# Side-chain substitutions in a minibinder against bacterial dihydrofolate reductase

A site built largely from loops, with nonpolar side chains lying among charged ones, poses a chemical problem: a binder must cover the greasy surface without stripping water from polar groups that it cannot then satisfy. Here that site belonged to bacterial dihydrofolate reductase, and the binder was a helical protein of 81 residues. All structures and binding outcomes described were predicted computationally rather than measured.

Target sequence: MNIIVAVDENWAIGCRGDLLVRIPADHKMFRNETLGKVVVLGRKTMDTFPGGLPLQGRTNIVLTRNPEYQVKDAVAVHSVEELLEEVKKYDSRDVYVIGGDSVYRLLLPYCDTAHVTKIDRAYEADAYFPNLDEDGEWEITADSEEQTYFDTTYHFVKYERKR

Starting binder: SKNLSPGQRERKRRKTRADLAEMVAYHIEQFREFAGVLERQHRDSGDDSAAARAELARQIADLRAEILRRLEADKKMQLPQ

Predicted complex (target, then binder):
Amino acid sequence: MNIIVAVDENWAIGCRGDLLVRIPADHKMFRNETLGKVVVLGRKTMDTFPGGLPLQGRTNIVLTRNPEYQVKDAVAVHSVEELLEEVKKYDSRDVYVIGGDSVYRLLLPYCDTAHVTKIDRAYEADAYFPNLDEDGEWEITADSEEQTYFDTTYHFVKYERKR
Amino acid sequence: SKNLSPGQRERKRRKTRADLAEMVAYHIEQFREFAGVLERQHRDSGDDSAAARAELARQIADLRAEILRRLEADKKMQLPQ
């Protein structure tokens, strides 16, 4: 499975339930990468989407411990074990974990590729992704040229597990 | 800043205008995507409130699209020769 995530200089991913920053080109990369694919997310992440509704043009799988959670046009699963059974229906290269922080932590062990947008700034934050640069099991396999949005610079970086 | 050449200041202003246009275009896309999801909910379940919300989201997107067109016209008029 894939991770797709945007992090700041300290590997922060959010503050008080919100993204640190909204970069249009990052959203475009996210959409291009995931369109026609399977996305795995928590309920709180779905609540941040327009209207609180599933992403169009993608198979949405929502991981939540609430057994009474219902969502139209998405698949609800209630454990990591149930999620792993559900994703067996698809090629693992077409499955993307898109957050939030608890879902990233739960599913990172099952991922072999990470599409990381590295934002060259430090933000106030209370949610983090594990620093893959300090993880000996991960290596950078692609790095874009420097991108800019107003006064912010960022890179699109691909990590893969060493095998 | 006052330490930039006239050409450097114009390039910075042009980049800022491009970033603003990209930001506005991003918001337009979000509202249109939202309207599309609500239209589907109306079509699939007969939820009439979804149709009303979809129409509002489209009107907001169209207003922002008009703003974007005006910004792009101003940028062309203000570009250095």

The starting design engaged the target through its first helix. Binder K15 hydrogen-bonded to target T148, and binder D19 lay against target Y149 and F150. Farther along, binder E22 and Y26 met target P24, while binder F34 and V37 rested on target P50 and L53, respectively. Each mutant was made from the current lead, the best design up to that point.

## L20→Y/M23→Y

The paired substitution L20→Y/M23→Y lowered predicted affinity. Both first-helix residues had only grazed the target, L20 at F150 and M23 at P24 and Y149. The mutant could not be placed reliably, so crowding by the larger rings was only a possible explanation.

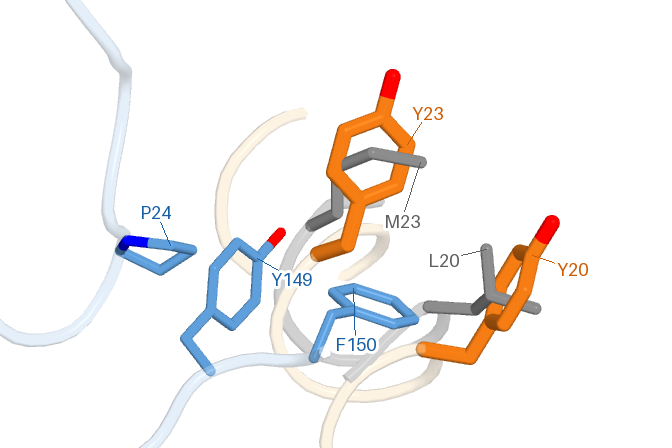
L20→Y/M23→Y near target P24, Y149 and F150, with old side chains gray, new ones orange and target residues blue. Dashes in these pictures mark polar contacts in a single prediction; only those that persist from model to model count as bonds in the text.

## Y26→F

Y26→F, in the first helix, left predicted affinity essentially unchanged. Without its hydroxyl, the ring still lay against target P24 and H27, suggesting that the hydroxyl added little in this setting. The starting design remained the current lead.

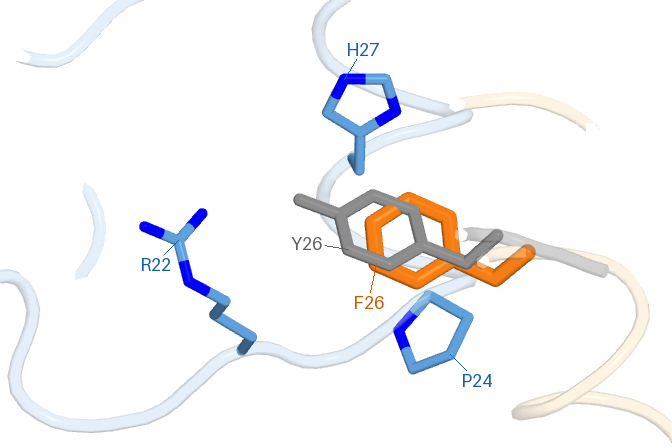
Y26→F beside target R22, P24 and H27.

## D19→L/V37→I

D19→L/V37→I was predicted to diminish binding greatly, and no dependable pose emerged. Leucine could not supply a side-chain hydrogen bond like that from binder D19 to the backbone of target F150, while isoleucine enlarged the residue facing target L53. Their separate effects were unresolved, and neither was kept.

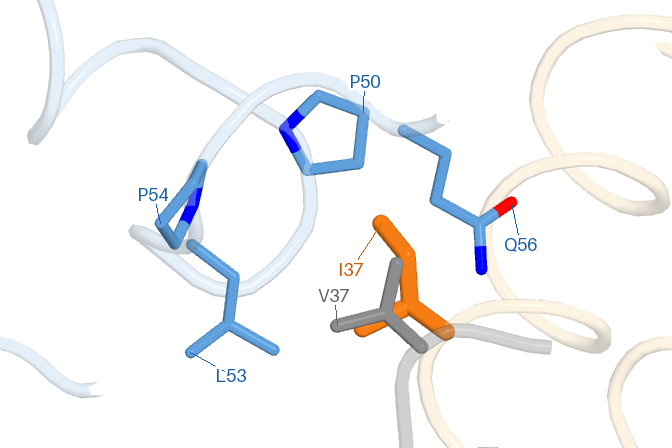
V37→I with target P50, L53, P54 and Q56.

## D19→S

With D19→S alone, predicted affinity was lower than the current lead's. The binder's placement became uncertain. Serine, though polar, may have been too short to reproduce aspartate's backbone hydrogen bond and its fit against target Y149 and F150.

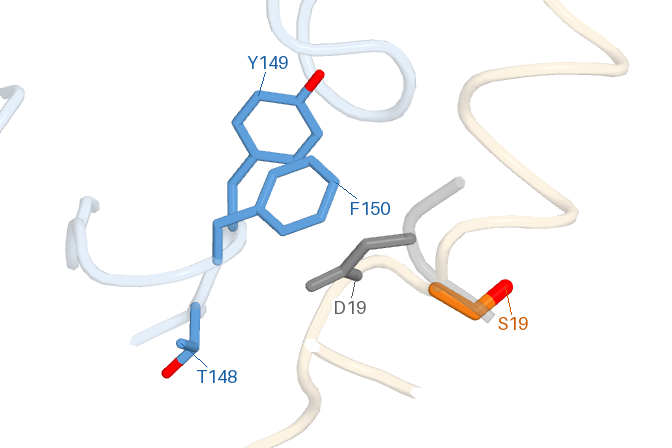
D19→S next to target T148, Y149 and F150.

## E33→A

The E33→A mutant was expected to be a weaker binder. This first-helix glutamate had made no persistent contact with the target, and the mutant had no reliable pose, so the contacts did not explain the result. E33 was retained.

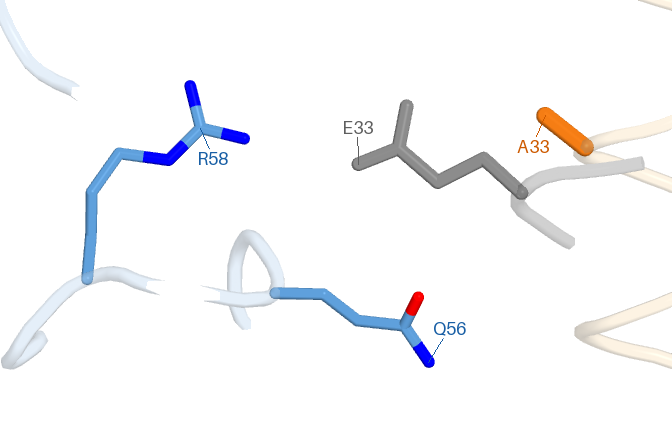
E33→A near target Q56 and R58.

## T16→F/M77→Q

T16→F/M77→Q was predicted to boost binding, and this mutant became the current lead. Where threonine in the first helix had merely brushed target F150, phenylalanine packed against it, plausibly burying more nonpolar surface. Position 77, in the second helix, had no stable contact before or after. Binder R70 also gained contact with target F150 and a salt bridge to target D151. Neither substitution was tested alone.

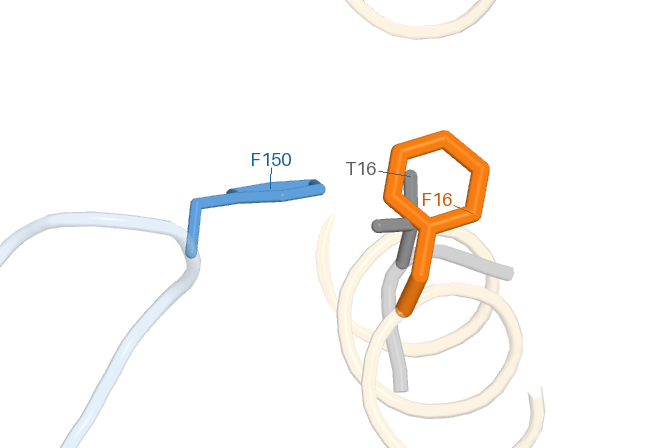
T16→F beside target F150.

## Y26→F with F16 and Q77 present

Made in the new current lead, Y26→F gave lower predicted affinity. The tyrosine now reached target R22 as well as P24 and H27, whereas phenylalanine missed R22. Binder L20 and R70 also lost their packing against target F150, the salt bridge to target D151 disappeared, and binder D44 approached the like-charged target D73. The hydroxyl's value apparently depended on its surroundings, and Y26 stayed.

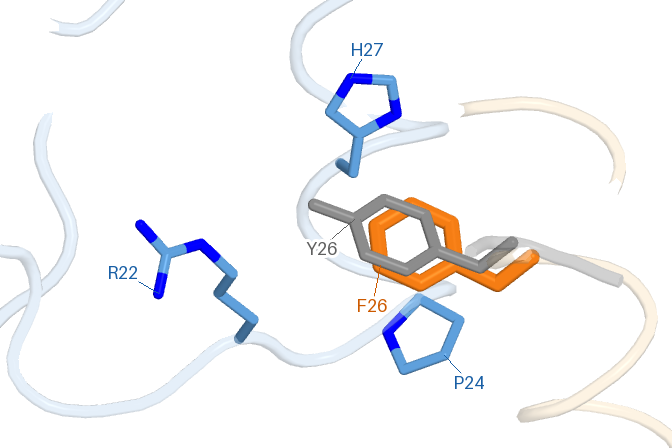
Y26→F among target R22, P24 and H27.

## Q78→L

Predicted affinity was much higher after Q78→L. The second-helix glutamine had lacked a steady partner, but leucine settled against target V21, Y149 and F150, probably shielding this hydrophobic cluster from water. The binder shifted: its Q30 gained a hydrogen bond to target H27, and its F34 reached target F49 and L53. In exchange, binder L20 and R70 no longer packed against target F150, nor binder M23 against target Y149. This mutant became the current lead.

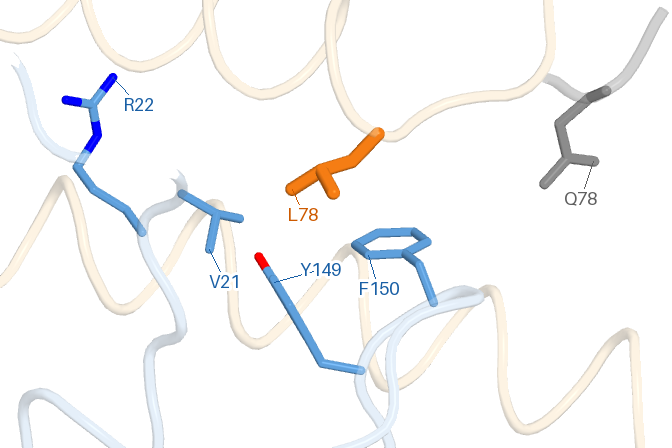
Q78→L with target V21, R22, Y149 and F150, the old binder superimposed on the new pose.

## Y26→F/L78→N

The mutant Y26→F/L78→N was expected to be a far weaker binder. Polar asparagine gave up leucine's hold on the hydrophobic cluster, and phenylalanine again missed target R22. The pose moved, separating binder Q30, E33 and F34 from their respective interactions with target H27, R31 and F49. A new salt bridge from binder D44 to target K72 evidently did not compensate, and both substitutions were discarded.

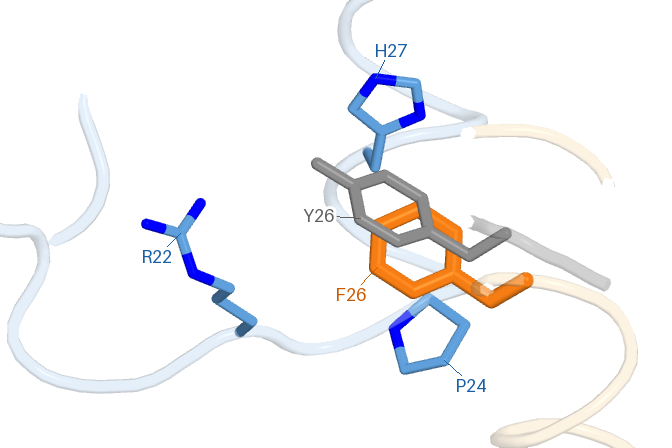
Y26→F shown with target R22, P24 and H27.

## M23→Q/F34→L

Combining M23→Q with F34→L was predicted to diminish binding. Binder F34 had spanned target F49, P50, L53 and L55, but the smaller leucine reached only P50 and L53. Position 23 traded packing against target F150 for a hydrogen bond to target Y149, and binder Q30 lost its bond to target H27. Reduced nonpolar coverage at either substituted position could have been responsible.

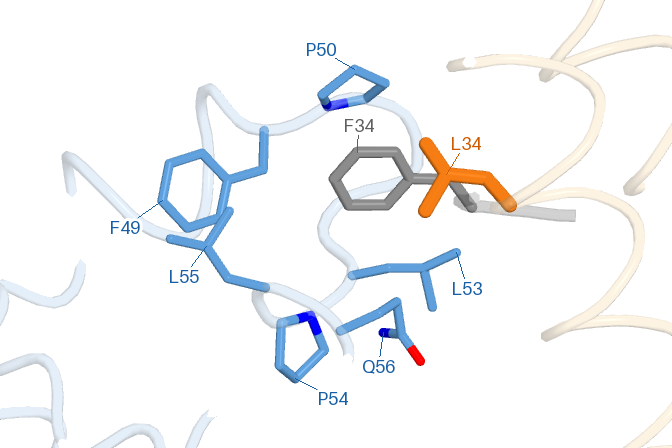
F34→L beside target F49, P50, L53, P54, L55 and Q56.

## D19→E/L79→I

D19→E/L79→I made no appreciable difference to predicted affinity and was not adopted. Glutamate preserved aspartate's packing and its hydrogen bond to the backbone of target F150, suggesting room for a longer carboxylate. At binder loop position 79, isoleucine only skimmed target F150, where leucine had packed. Binder K15 also lost its bond to the backbone of target T148.

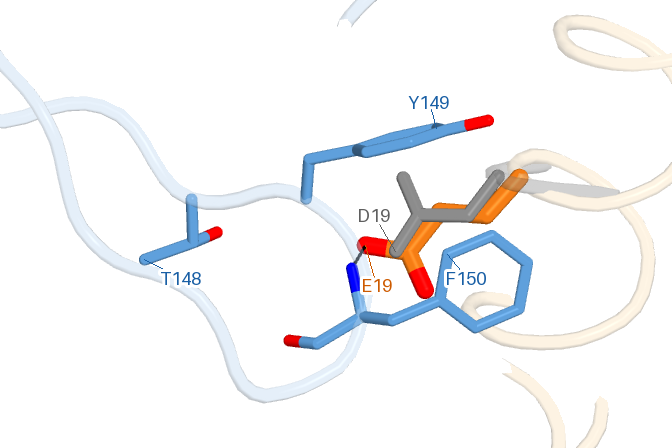
D19→E near target T148, Y149 and F150.

## Y26→N/D74→Y

For Y26→N/D74→Y, predicted affinity was lower. Asparagine added a hydrogen bond to target H27 but lost contact with target R22. In the second helix, tyrosine still touched that arginine but, being neutral, could not replace the salt bridge from binder D74. Binder R70 also disengaged from it, so a looser grip on target R22 was a plausible cause.

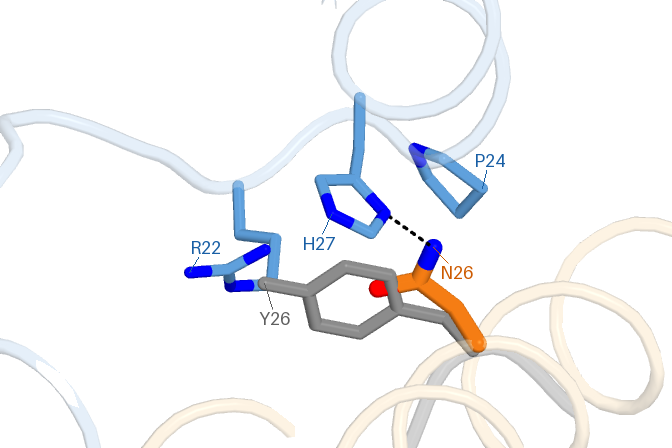
Y26→N with target R22, P24 and H27.

## L20→P/R70→K

A weaker binder was expected from L20→P/R70→K. Lysine kept arginine's hydrogen bonds with target R22 and T48 but no longer lay against target P50. Position 20 remained marginal to the interface, yet proline lacks a backbone amide hydrogen and may have distorted the first helix. Consistent with this, nearby binder K15, F16 and D19 lost interactions with target T148, F150 and Y149, respectively.

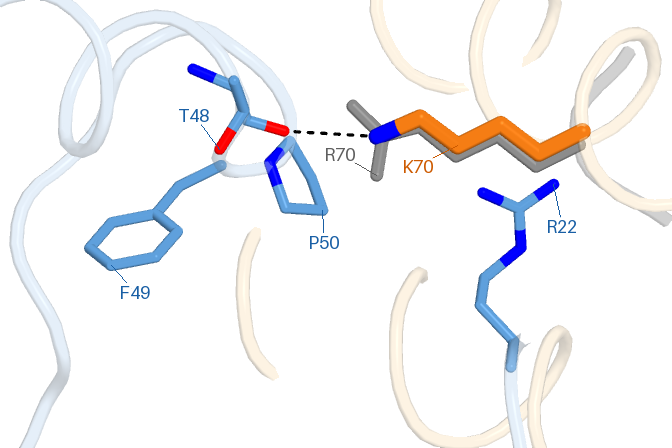
R70→K amid target R22, T48, F49 and P50.

## E29→D

Predicted affinity held steady with E29→D. The first-helix glutamate had made only glancing contact with target R31, so its loss on shortening presumably cost little. The current lead was unchanged.

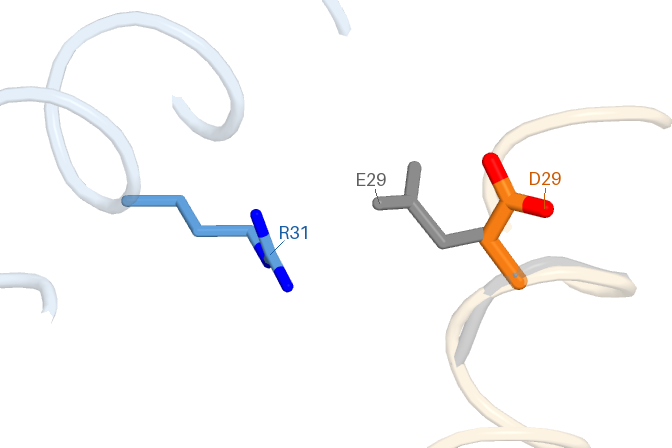
E29→D near target R31.

## Y26→K/R40→M

Y26→K/R40→M was predicted to diminish binding sharply. Lysine replaced the ring that had covered target R22, P24 and H27 with a flexible cation, possibly repelled by the arginine. Methionine removed the charge that had paired binder R40 with target D73. No trustworthy pose resulted, and either substitution could have contributed.

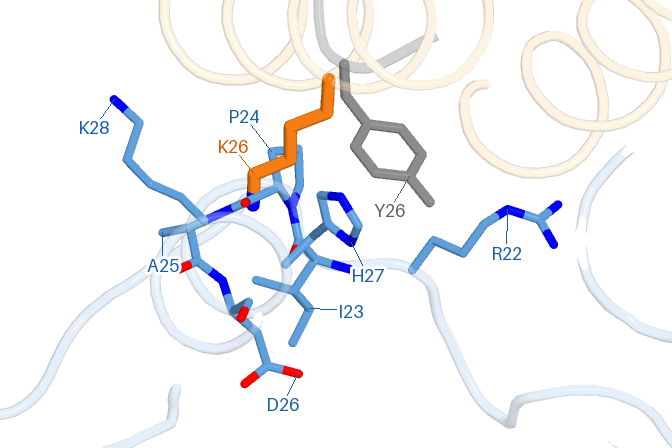
Y26→K beside target residues R22 through K28, the mutant superimposed on the earlier design's pose.

## E22→D

The E22→D mutant was expected to bind about as well as the current lead, which it did not replace. Both acidic side chains rested against target P24, implying that this first-helix contact did not need glutamate's extra methylene.

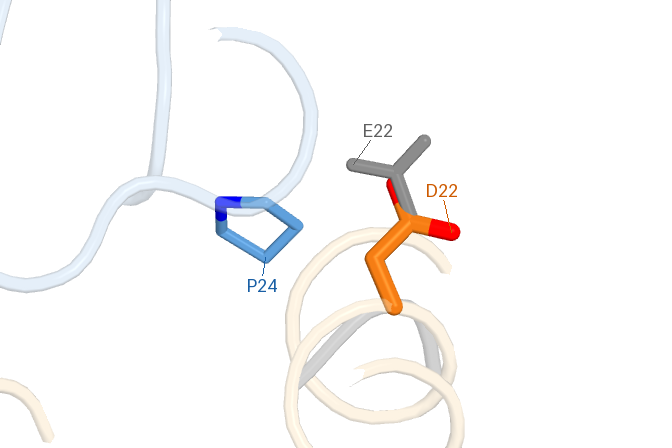
E22→D next to target P24.

## The design carrying T16→F/M77→Q/Q78→L

The best design overall carried T16→F/M77→Q/Q78→L. Its predicted affinity was much higher than that of the starting design, and its confidently modelled interface involved both helices.

Final binder: SKNLSPGQRERKRRKFRADLAEMVAYHIEQFREFAGVLERQHRDSGDDSAAARAELARQIADLRAEILRRLEADKKQLLPQ

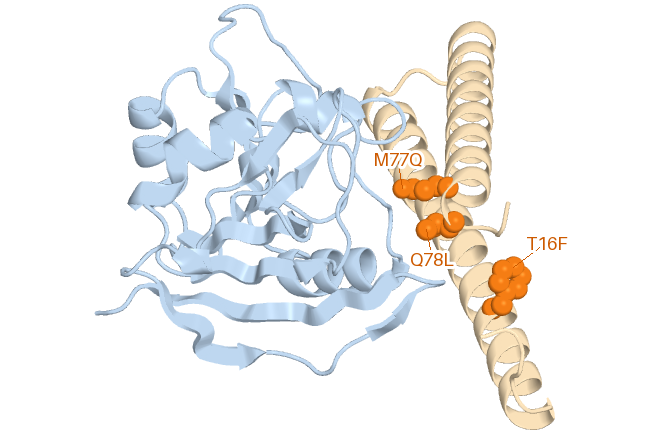
The final complex, with the target pale blue, the binder pale orange and side chains that differ from the start as orange spheres.

The predictions favored hydrophobic coverage of target V21, Y149 and F150. Leucine at binder position 78 had the clearest support, since it was introduced alone, while binder F16, M23 and L79 also lay against target F150. At a second patch, around target P50 and L53, the broad ring of binder F34 covered more than leucine did.

Around these patches, the favored binder had a carboxylate at position 19 for the backbone of target F150, and tyrosine at 26 across target R22, P24 and H27. Binder Q30 hydrogen-bonded to target H27, and binder R70 spanned target R22, T48 and P50. Binder E33, R40 and D74 complemented the charges of target R31, D73 and R22, respectively, although positions 34, 40, 70 and 74 were changed only alongside others.

Exchanging one acid for the other at binder positions 19, 22 and 29 was tolerated. The predictions argued against removing the carboxylate at 19 or 33 and against replacing Y26 once it reached target R22. With less certainty, because the substitutions were paired, they also disfavored tyrosines at 20 and 23, proline within the first helix, neutral residues at 40 and 74, and asparagine in place of L78.